The starting design was a 68-residue helical minibinder set against a CBS domain-containing protein from Archangiaceae, of which the sequence below may be a single domain.

Target: MRQKPSFAEKLSTMEVALVPTDTVLRALGVMERYRVRLLPVLGEAGRMVGLLSREHVMSAWEVDPLLPVSLVMAACGAPRPPEPRLVSW

Starting design: PSVTEMIQSAIKWMEKNAVSEQDKEMVRLLKKETERAIKEGDDSRLNFLYAISQIFLNIVKEEKAANQ

Folding the sequences together gives this model.
């Protein structure tokens, strides 16, 4: 008997979730295919790291549709854990 | 409680408890799209928004606890 998957796992299997490296171009395609205006962006282990709106997509489209969604989404505001100091920006 | 009531309850809690401006912006986006889906009677979109709201609620709870 299988347990019910978590919300993050359910979102991943519904093909309506993005990863940070997905492009704005792909995000628009997903939004139009599934008729949604807001997409979760899932990071490692399926953890949600941000939300991407249709307005984010349309604004980024004017710059470059190949931008990764991580650069244009509303990111979760949790403090980042300490990381190598060489990646400070 | 209905799906709509559960989403609205989660949003109300997060509005009160979100710590960062980034989380407040995410709550604003979620609230806006929930209101639109209610107005349009789009139950499929509401179910999707419910899933997002529950994931984000857990994140805000974790962040609030870590900020103690």
């Amino acid at each position: 008997m299988r347990q019910k998957p978590s919300f993050a796992e359910k979102l991943s299997t519904m093909e309506v979730a993005l990863v940070p490296t997905d492009t704005v171009l792909r995000a628009l395609g997903v939004m139009e295919r599934y008729r949604v205006r807001l997409l979760p962006v899932l990071g490692e282990a399926g953890r949600m790291v941000g939300l991407l709106s249709r307005e984010h997509v349309m604004s980024a489209w004017e710059v470059d549709p190949l931008l990764p969604v991580s650069l244009v989404m509303a990111a979760c505001g949790a403090p980042r854990p300490p990381e190598p100091r060489l990646v400070s920006w | 409680p209905s799906v709509t009531e559960m989403i609205q309850s989660a949003i109300k809690w997060m509005e009160k408890n979100a710590v960062s401006e980034q989380d407040k912006e995410m709550v604003r986006l979620l609230k806006k799209e929930t209101e639109r889906a209610i107005k349009e009677g789009d139950d499929s979109r509401l179910n999707f928004l419910y899933a997002i709201s529950q994931i984000f609620l857990n994140i805000v709870k974790e962040e609030k606890a870590a900020n103690q």

Every structure and binding effect described here was computed, not measured.

On the binder's second helix, M26 lay against target G50, L51, A74 and C76, D23 hydrogen-bonded to the backbone of target G77, and K32 and E33 formed salt bridges with target E55 and R37, respectively. On the third helix, R45 bonded to the backbone of target R35, while F48, I52, I55, F56 and I59 covered a hydrophobic surface that included target V16, V36, M48 and L51. Each candidate was built from and compared with the reference, the best design up to that point. All swaps were in the binder.

The first candidate, D23M/I52V, replaced the aspartate bonded to target G77 and the isoleucine resting on target L51. Prediction placed it far below the reference. No reliable binding arrangement emerged. Losing a hydrogen bond or some hydrophobic bulk could have been responsible, but the swaps were not separated.

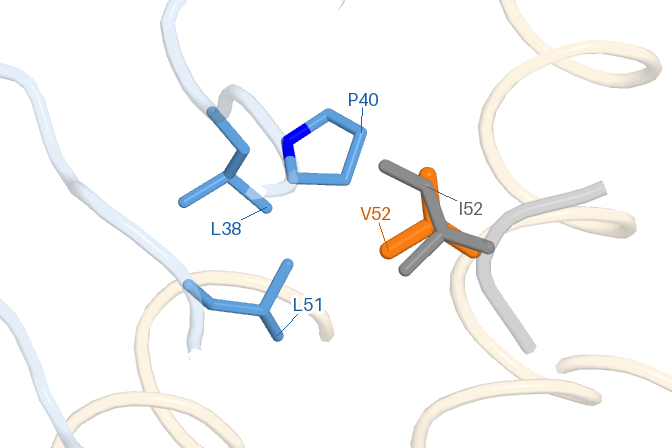
I52V is shown near target L38, P40 and L51, with the old side chain gray, the new one orange and target residues blue. These views use one predicted model apiece and draw its polar contacts as dashes; the text follows the consensus of the predictions, so the two can differ.

E25D shortened a glutamate that only grazed target A74. Swapped into the reference, it left predicted binding about the same and was not kept. The aspartate made no lasting contact, suggesting a peripheral position.

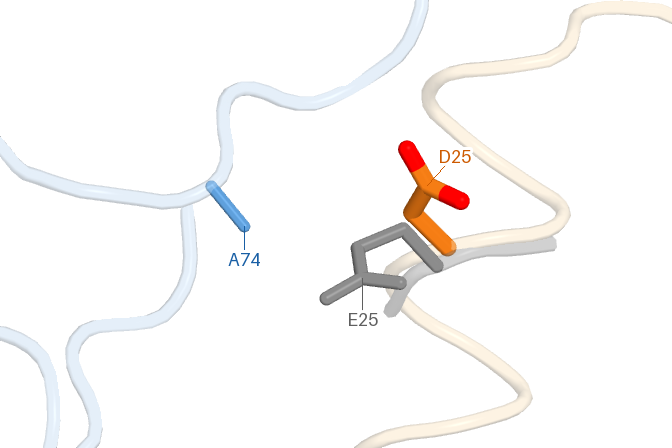
E25D is shown beside target A74.

Q54W/E63Y changed a glutamate with no consistent partner and a glutamate at the fringe of target C76, G77 and A78. The computed binding call was essentially unchanged, and the reference stayed. W54 found no partner either, while Y63 lay along target G77, A78 and P79, and binder L30 reached target L51. The added contact brought no evident benefit.

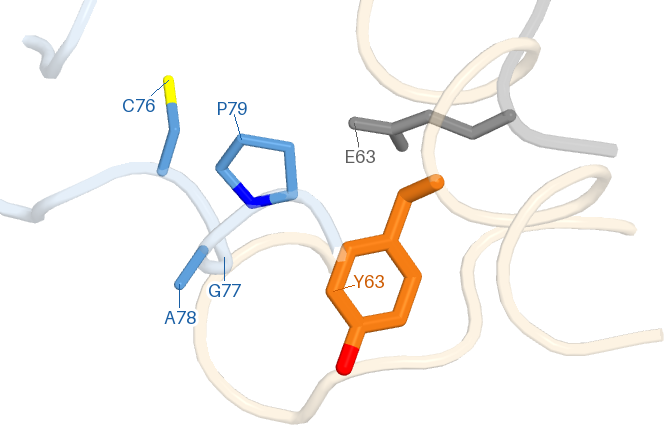
E63Y is shown with target C76, G77, A78 and P79.

D23N put an amide in place of the carboxylate bonded to the backbone of target G77. Modelling placed it far above the reference, and it became the new reference. N23 bonded to the same backbone, so the contacts alone did not explain the gain. Possibly a neutral group was cheaper to shield from water, or benefited from being able to donate hydrogen bonds as well as accept them.

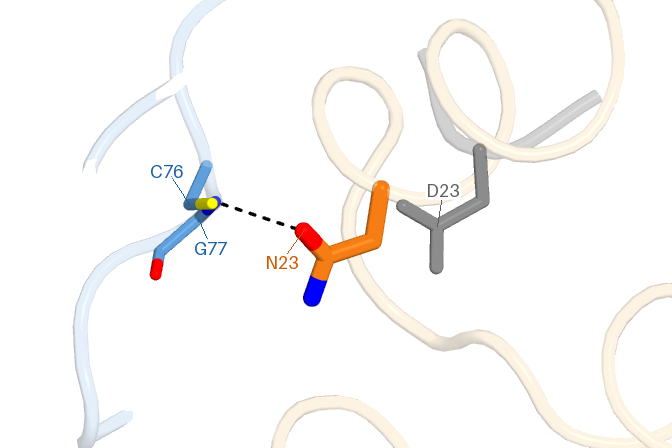
D23N is shown next to target C76 and G77.

M26Y replaced the methionine nestled among target G50, L51, A74 and C76. Introduced into the reference, it severely impaired predicted binding and was dropped. The tyrosine retained only target G50 and L51, the binder shifted, and both the bond from N23 to target G77 and the contact of F48 with target L39 disappeared. A rigid ring probably could not fit where the flexible methionine had.

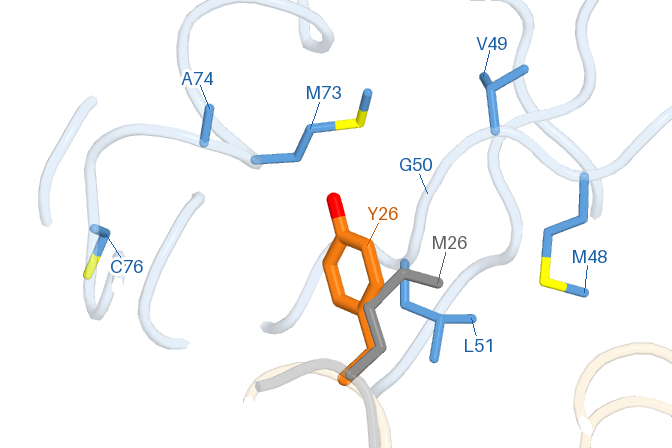
M26Y is shown among target residues including G50, L51, A74 and C76.

L29K/N67V altered a leucine in slight contact with target L38, S53, H56 and A74, and an asparagine that brushed target P81. Binding was predicted to be greatly weakened, so the reference stood. The complex could not be modelled with confidence. Placing a charge in a partly sheltered spot at position 29 was a plausible cause, although N67V could have contributed.

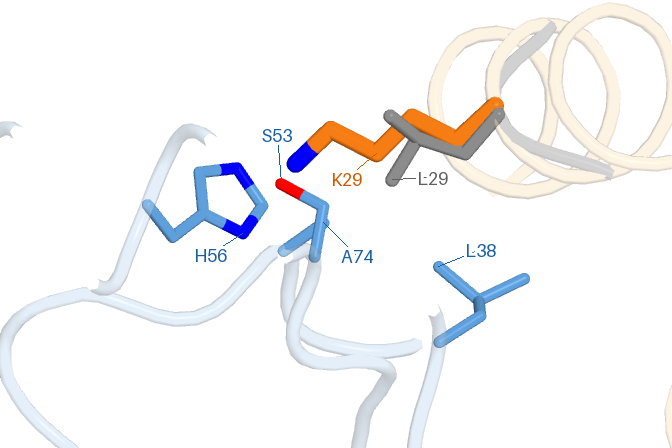
L29K is overlaid on the earlier design's pose, near target L38, S53, H56 and A74.

Q22I/E63W exchanged a glutamine lying against target G77 and a glutamate that now skimmed target P79. The calculation put it far below the reference, and it was discarded. I22 met target A75 and C76, W63 met target G77 and A78, and L29 reached target L51. However, N23 lost its hydrogen bond and M26 lost target G50 and A74. The two hydrophobic replacements may have crowded the target loop around G77.

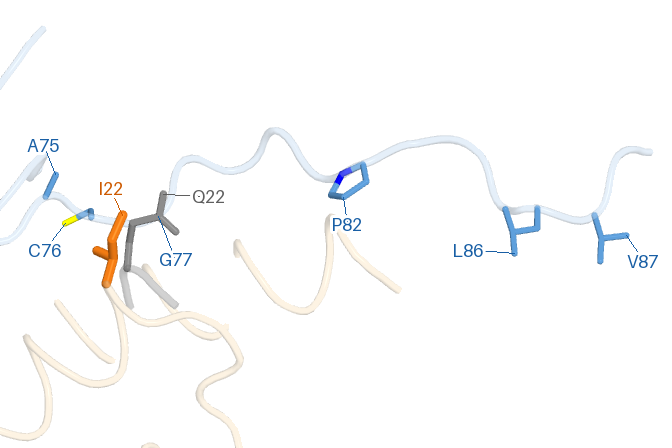
Q22I is shown with target residues including A75, C76 and G77.

E25A/L49M changed residues that lightly touched target A74 and L38, respectively. Added to the reference, the pair hardly altered predicted binding and was not retained. A25 had no stable partner, M49 settled on target L38, and L29 engaged target L38 and S53. Meanwhile M26 lost target C76 and F48 lost target L39, so gains and losses may have cancelled.

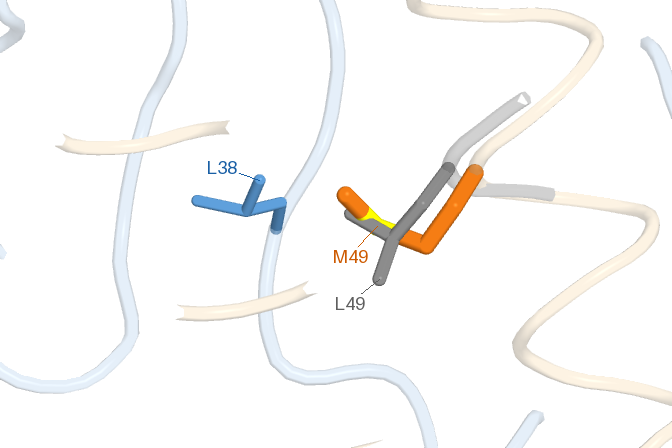
L49M is shown beside target L38.

Q22K put a positive charge where glutamine had rested on target G77. Prediction placed it about level with the reference, which stayed. The lysine lay against target C76 and G77, suggesting that another long, flexible polar side chain could serve here.

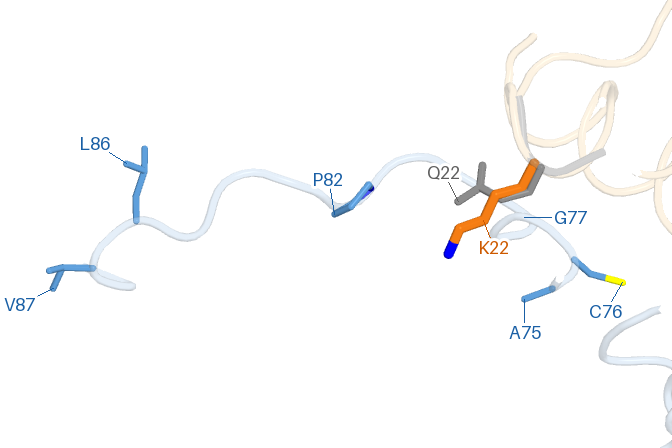
Q22K is shown with target residues including A75, C76 and G77.

L29E made an acid of the leucine bordering target L38, S53, H56 and A74. In the reference, this swap sharply reduced expected binding and was rejected. No dependable pose was found. Together with the lysine-containing candidate, this suggested that position 29 tolerated charge poorly despite its slight contacts, perhaps because leucine also supported the binder's own fold.

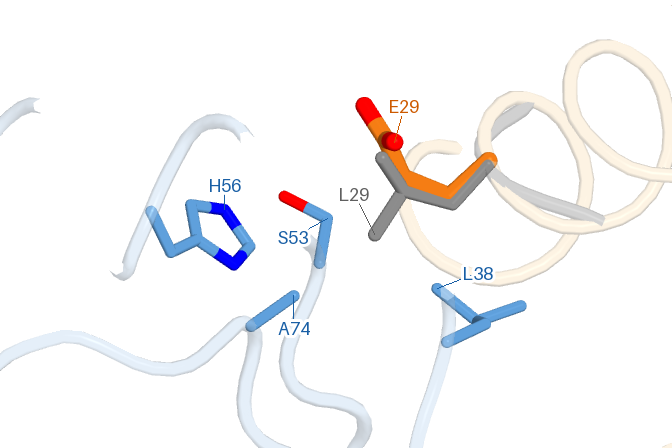
L29E is overlaid on the earlier design's pose, near target L38, S53, H56 and A74.

R45A removed an arginine that bonded to the backbone of target R35 and leaned on target R37 despite their like charges. The computed call was weaker binding, and arginine was kept. Alanine made no lasting contact, and E33 lost its salt bridge to target R37, although binder A66 picked up target R80. The arginine's reach and hydrogen bond apparently outweighed any repulsion.

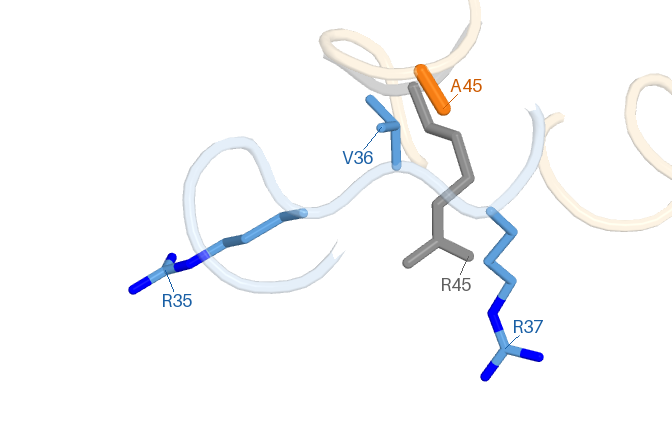
R45A is shown with target R35, V36 and R37.

R36N/F56Y replaced another arginine lying against target R37 and a phenylalanine then touching target C76. Modelling put it far below the reference, and neither swap was kept. There was no trustworthy pose to interpret. A hydroxyl in hydrophobic surroundings or the loss of the arginine's packing might each have been costly.

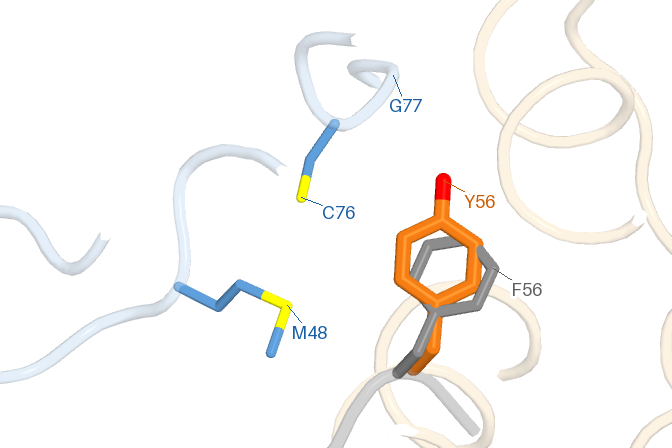
F56Y is shown near target M48, C76 and G77.

F48H/I55L changed a phenylalanine contacting target V16, V36, L39 and P40, and an isoleucine contacting target L11 and M48. Swapped into the reference, the pair improved predicted binding, and both were carried forward. H48 stayed against target V16, V36 and L39 and added a hydrogen bond to the V16 backbone. L55 kept target M48, while I59 gained target R47 and C76. A ring able to satisfy a backbone polar group may have helped, but neither swap was tested alone.

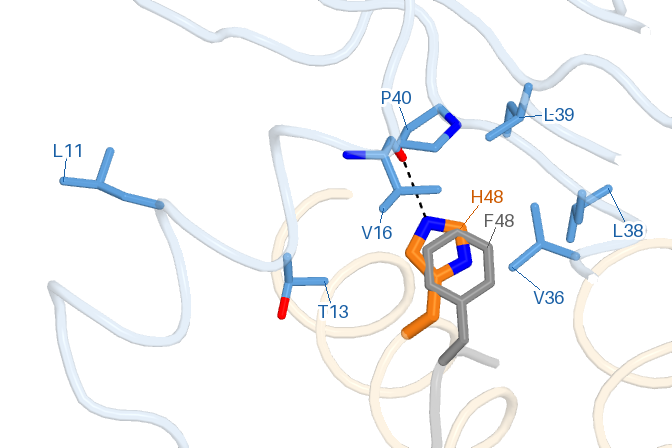
F48H is shown among target residues including V16, V36, L39 and P40.

H48Y enlarged that histidine, which had been bonded to target V16 and also touched target V36 and L39. The binding prediction was much weaker than for the reference, so histidine remained. Tyrosine contacted target L11, V16, V36 and L38 and bonded to the L38 backbone, but I52 lost target L51. The longer side chain probably disturbed the seating of the third helix.

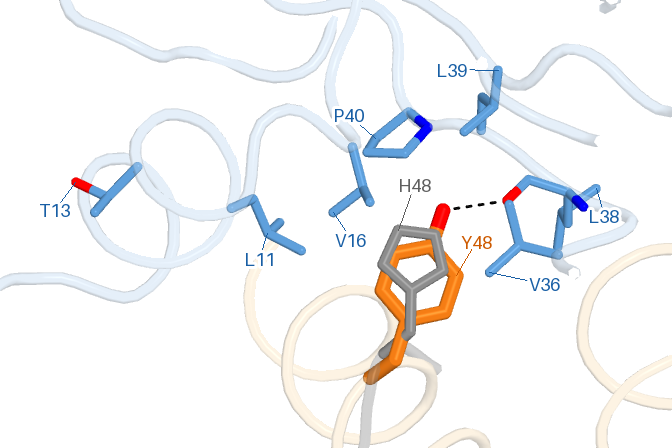
H48Y is shown among target residues including L11, V16, V36 and L38.

M26R replaced the methionine enclosed by target G50, L51, A74 and C76. Computation placed it far below the reference, and it was set aside. Arginine held only target L51, and the binder moved. A51 and I59 gained target M14 and M48, respectively, but Q22 and N23 came away from target G77, and F56 from target C76. As with tyrosine, the site seemed unable to accept a larger, more polar side chain.

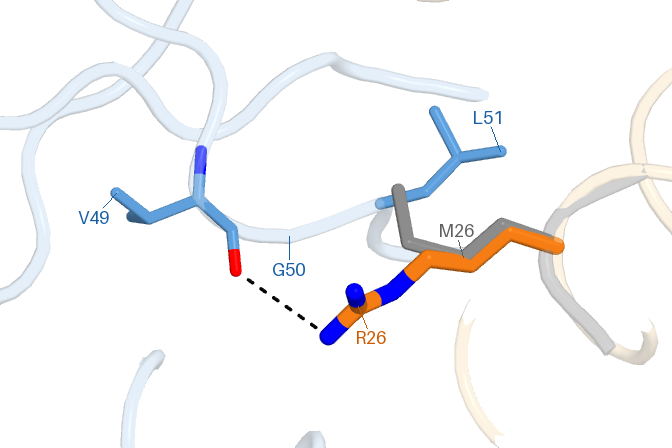
M26R is shown near target V49, G50 and L51, with the old binder overlaid on the new pose.

F56L trimmed the aromatic residue lying on target M48 and C76. Placed in the reference, it boosted predicted binding and was adopted. Leucine touched only target M48. Elsewhere, L49 gained target L38, M26 traded target A74 for A75, and the H48 hydrogen bond moved from the backbone of target V16 to that of L38. The smaller side chain may have let the helices settle more comfortably.

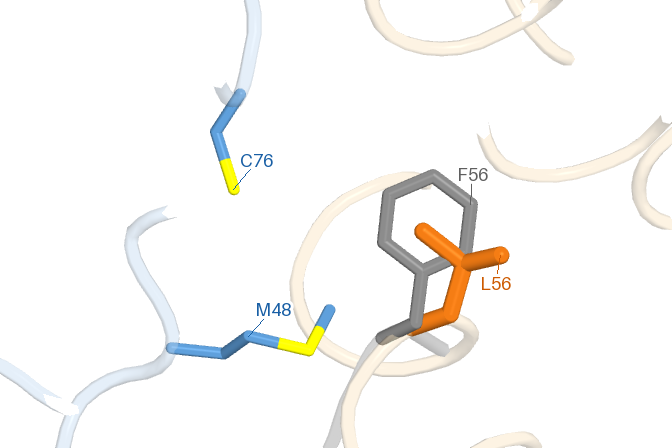
F56L is shown beside target M48 and C76.

E63F replaced a glutamate that by then had no persistent target contact. The computed binding call was about the same, and the reference was retained. Phenylalanine covered target G77, A78 and P79, but Q22 and N23 lost target G77, and M26 lost target A75. It appeared to exchange one grip on the loop for another.

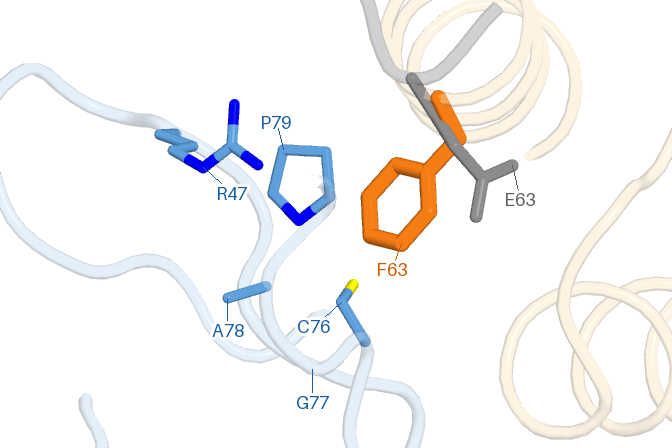
E63F is shown with target R47, C76, G77, A78 and P79.

The best design overall carried D23N/F48H/I55L/F56L. It was predicted to bind far better than the starting design, with a confidently modelled interface.

Final design: PSVTEMIQSAIKWMEKNAVSEQNKEMVRLLKKETERAIKEGDDSRLNHLYAISQLLLNIVKEEKAANQ

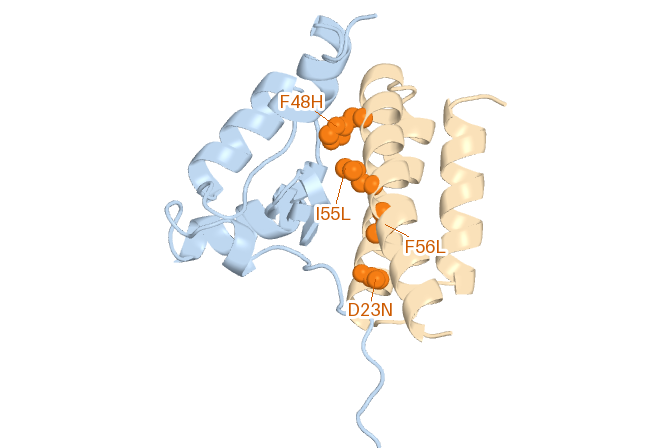
The final complex is shown with the target pale blue, the binder pale orange and the side chains changed by D23N/F48H/I55L/F56L as orange spheres.

For this target, the predictions favored a closely fitted hydrophobic center flanked by hydrogen bonds to the target's backbone. The center used a flexible methionine at binder position 26, against target G50, L51, A75 and C76, and aliphatic residues at 49, 52, 55, 56 and 59, over the surface around target L38, P40 and M48. Leucine was preferred to phenylalanine at 56. The backbone bonds came from a neutral asparagine at 23 to target G77, an arginine at 45 to target R35, and a histidine at 48 to target L38, though histidine's gain over phenylalanine was seen only together with I55L. Binder E33 and E62 added salt bridges to target R37 and R47, but were never varied.

The predictions argued against tyrosine or arginine at binder position 26, tyrosine at 48, charge at 29 and trimming 45 to alanine. Aromatic residues at 63 added contacts, yet no candidate carrying one improved predicted binding, so fit at the existing anchors appeared to matter more than covering extra surface.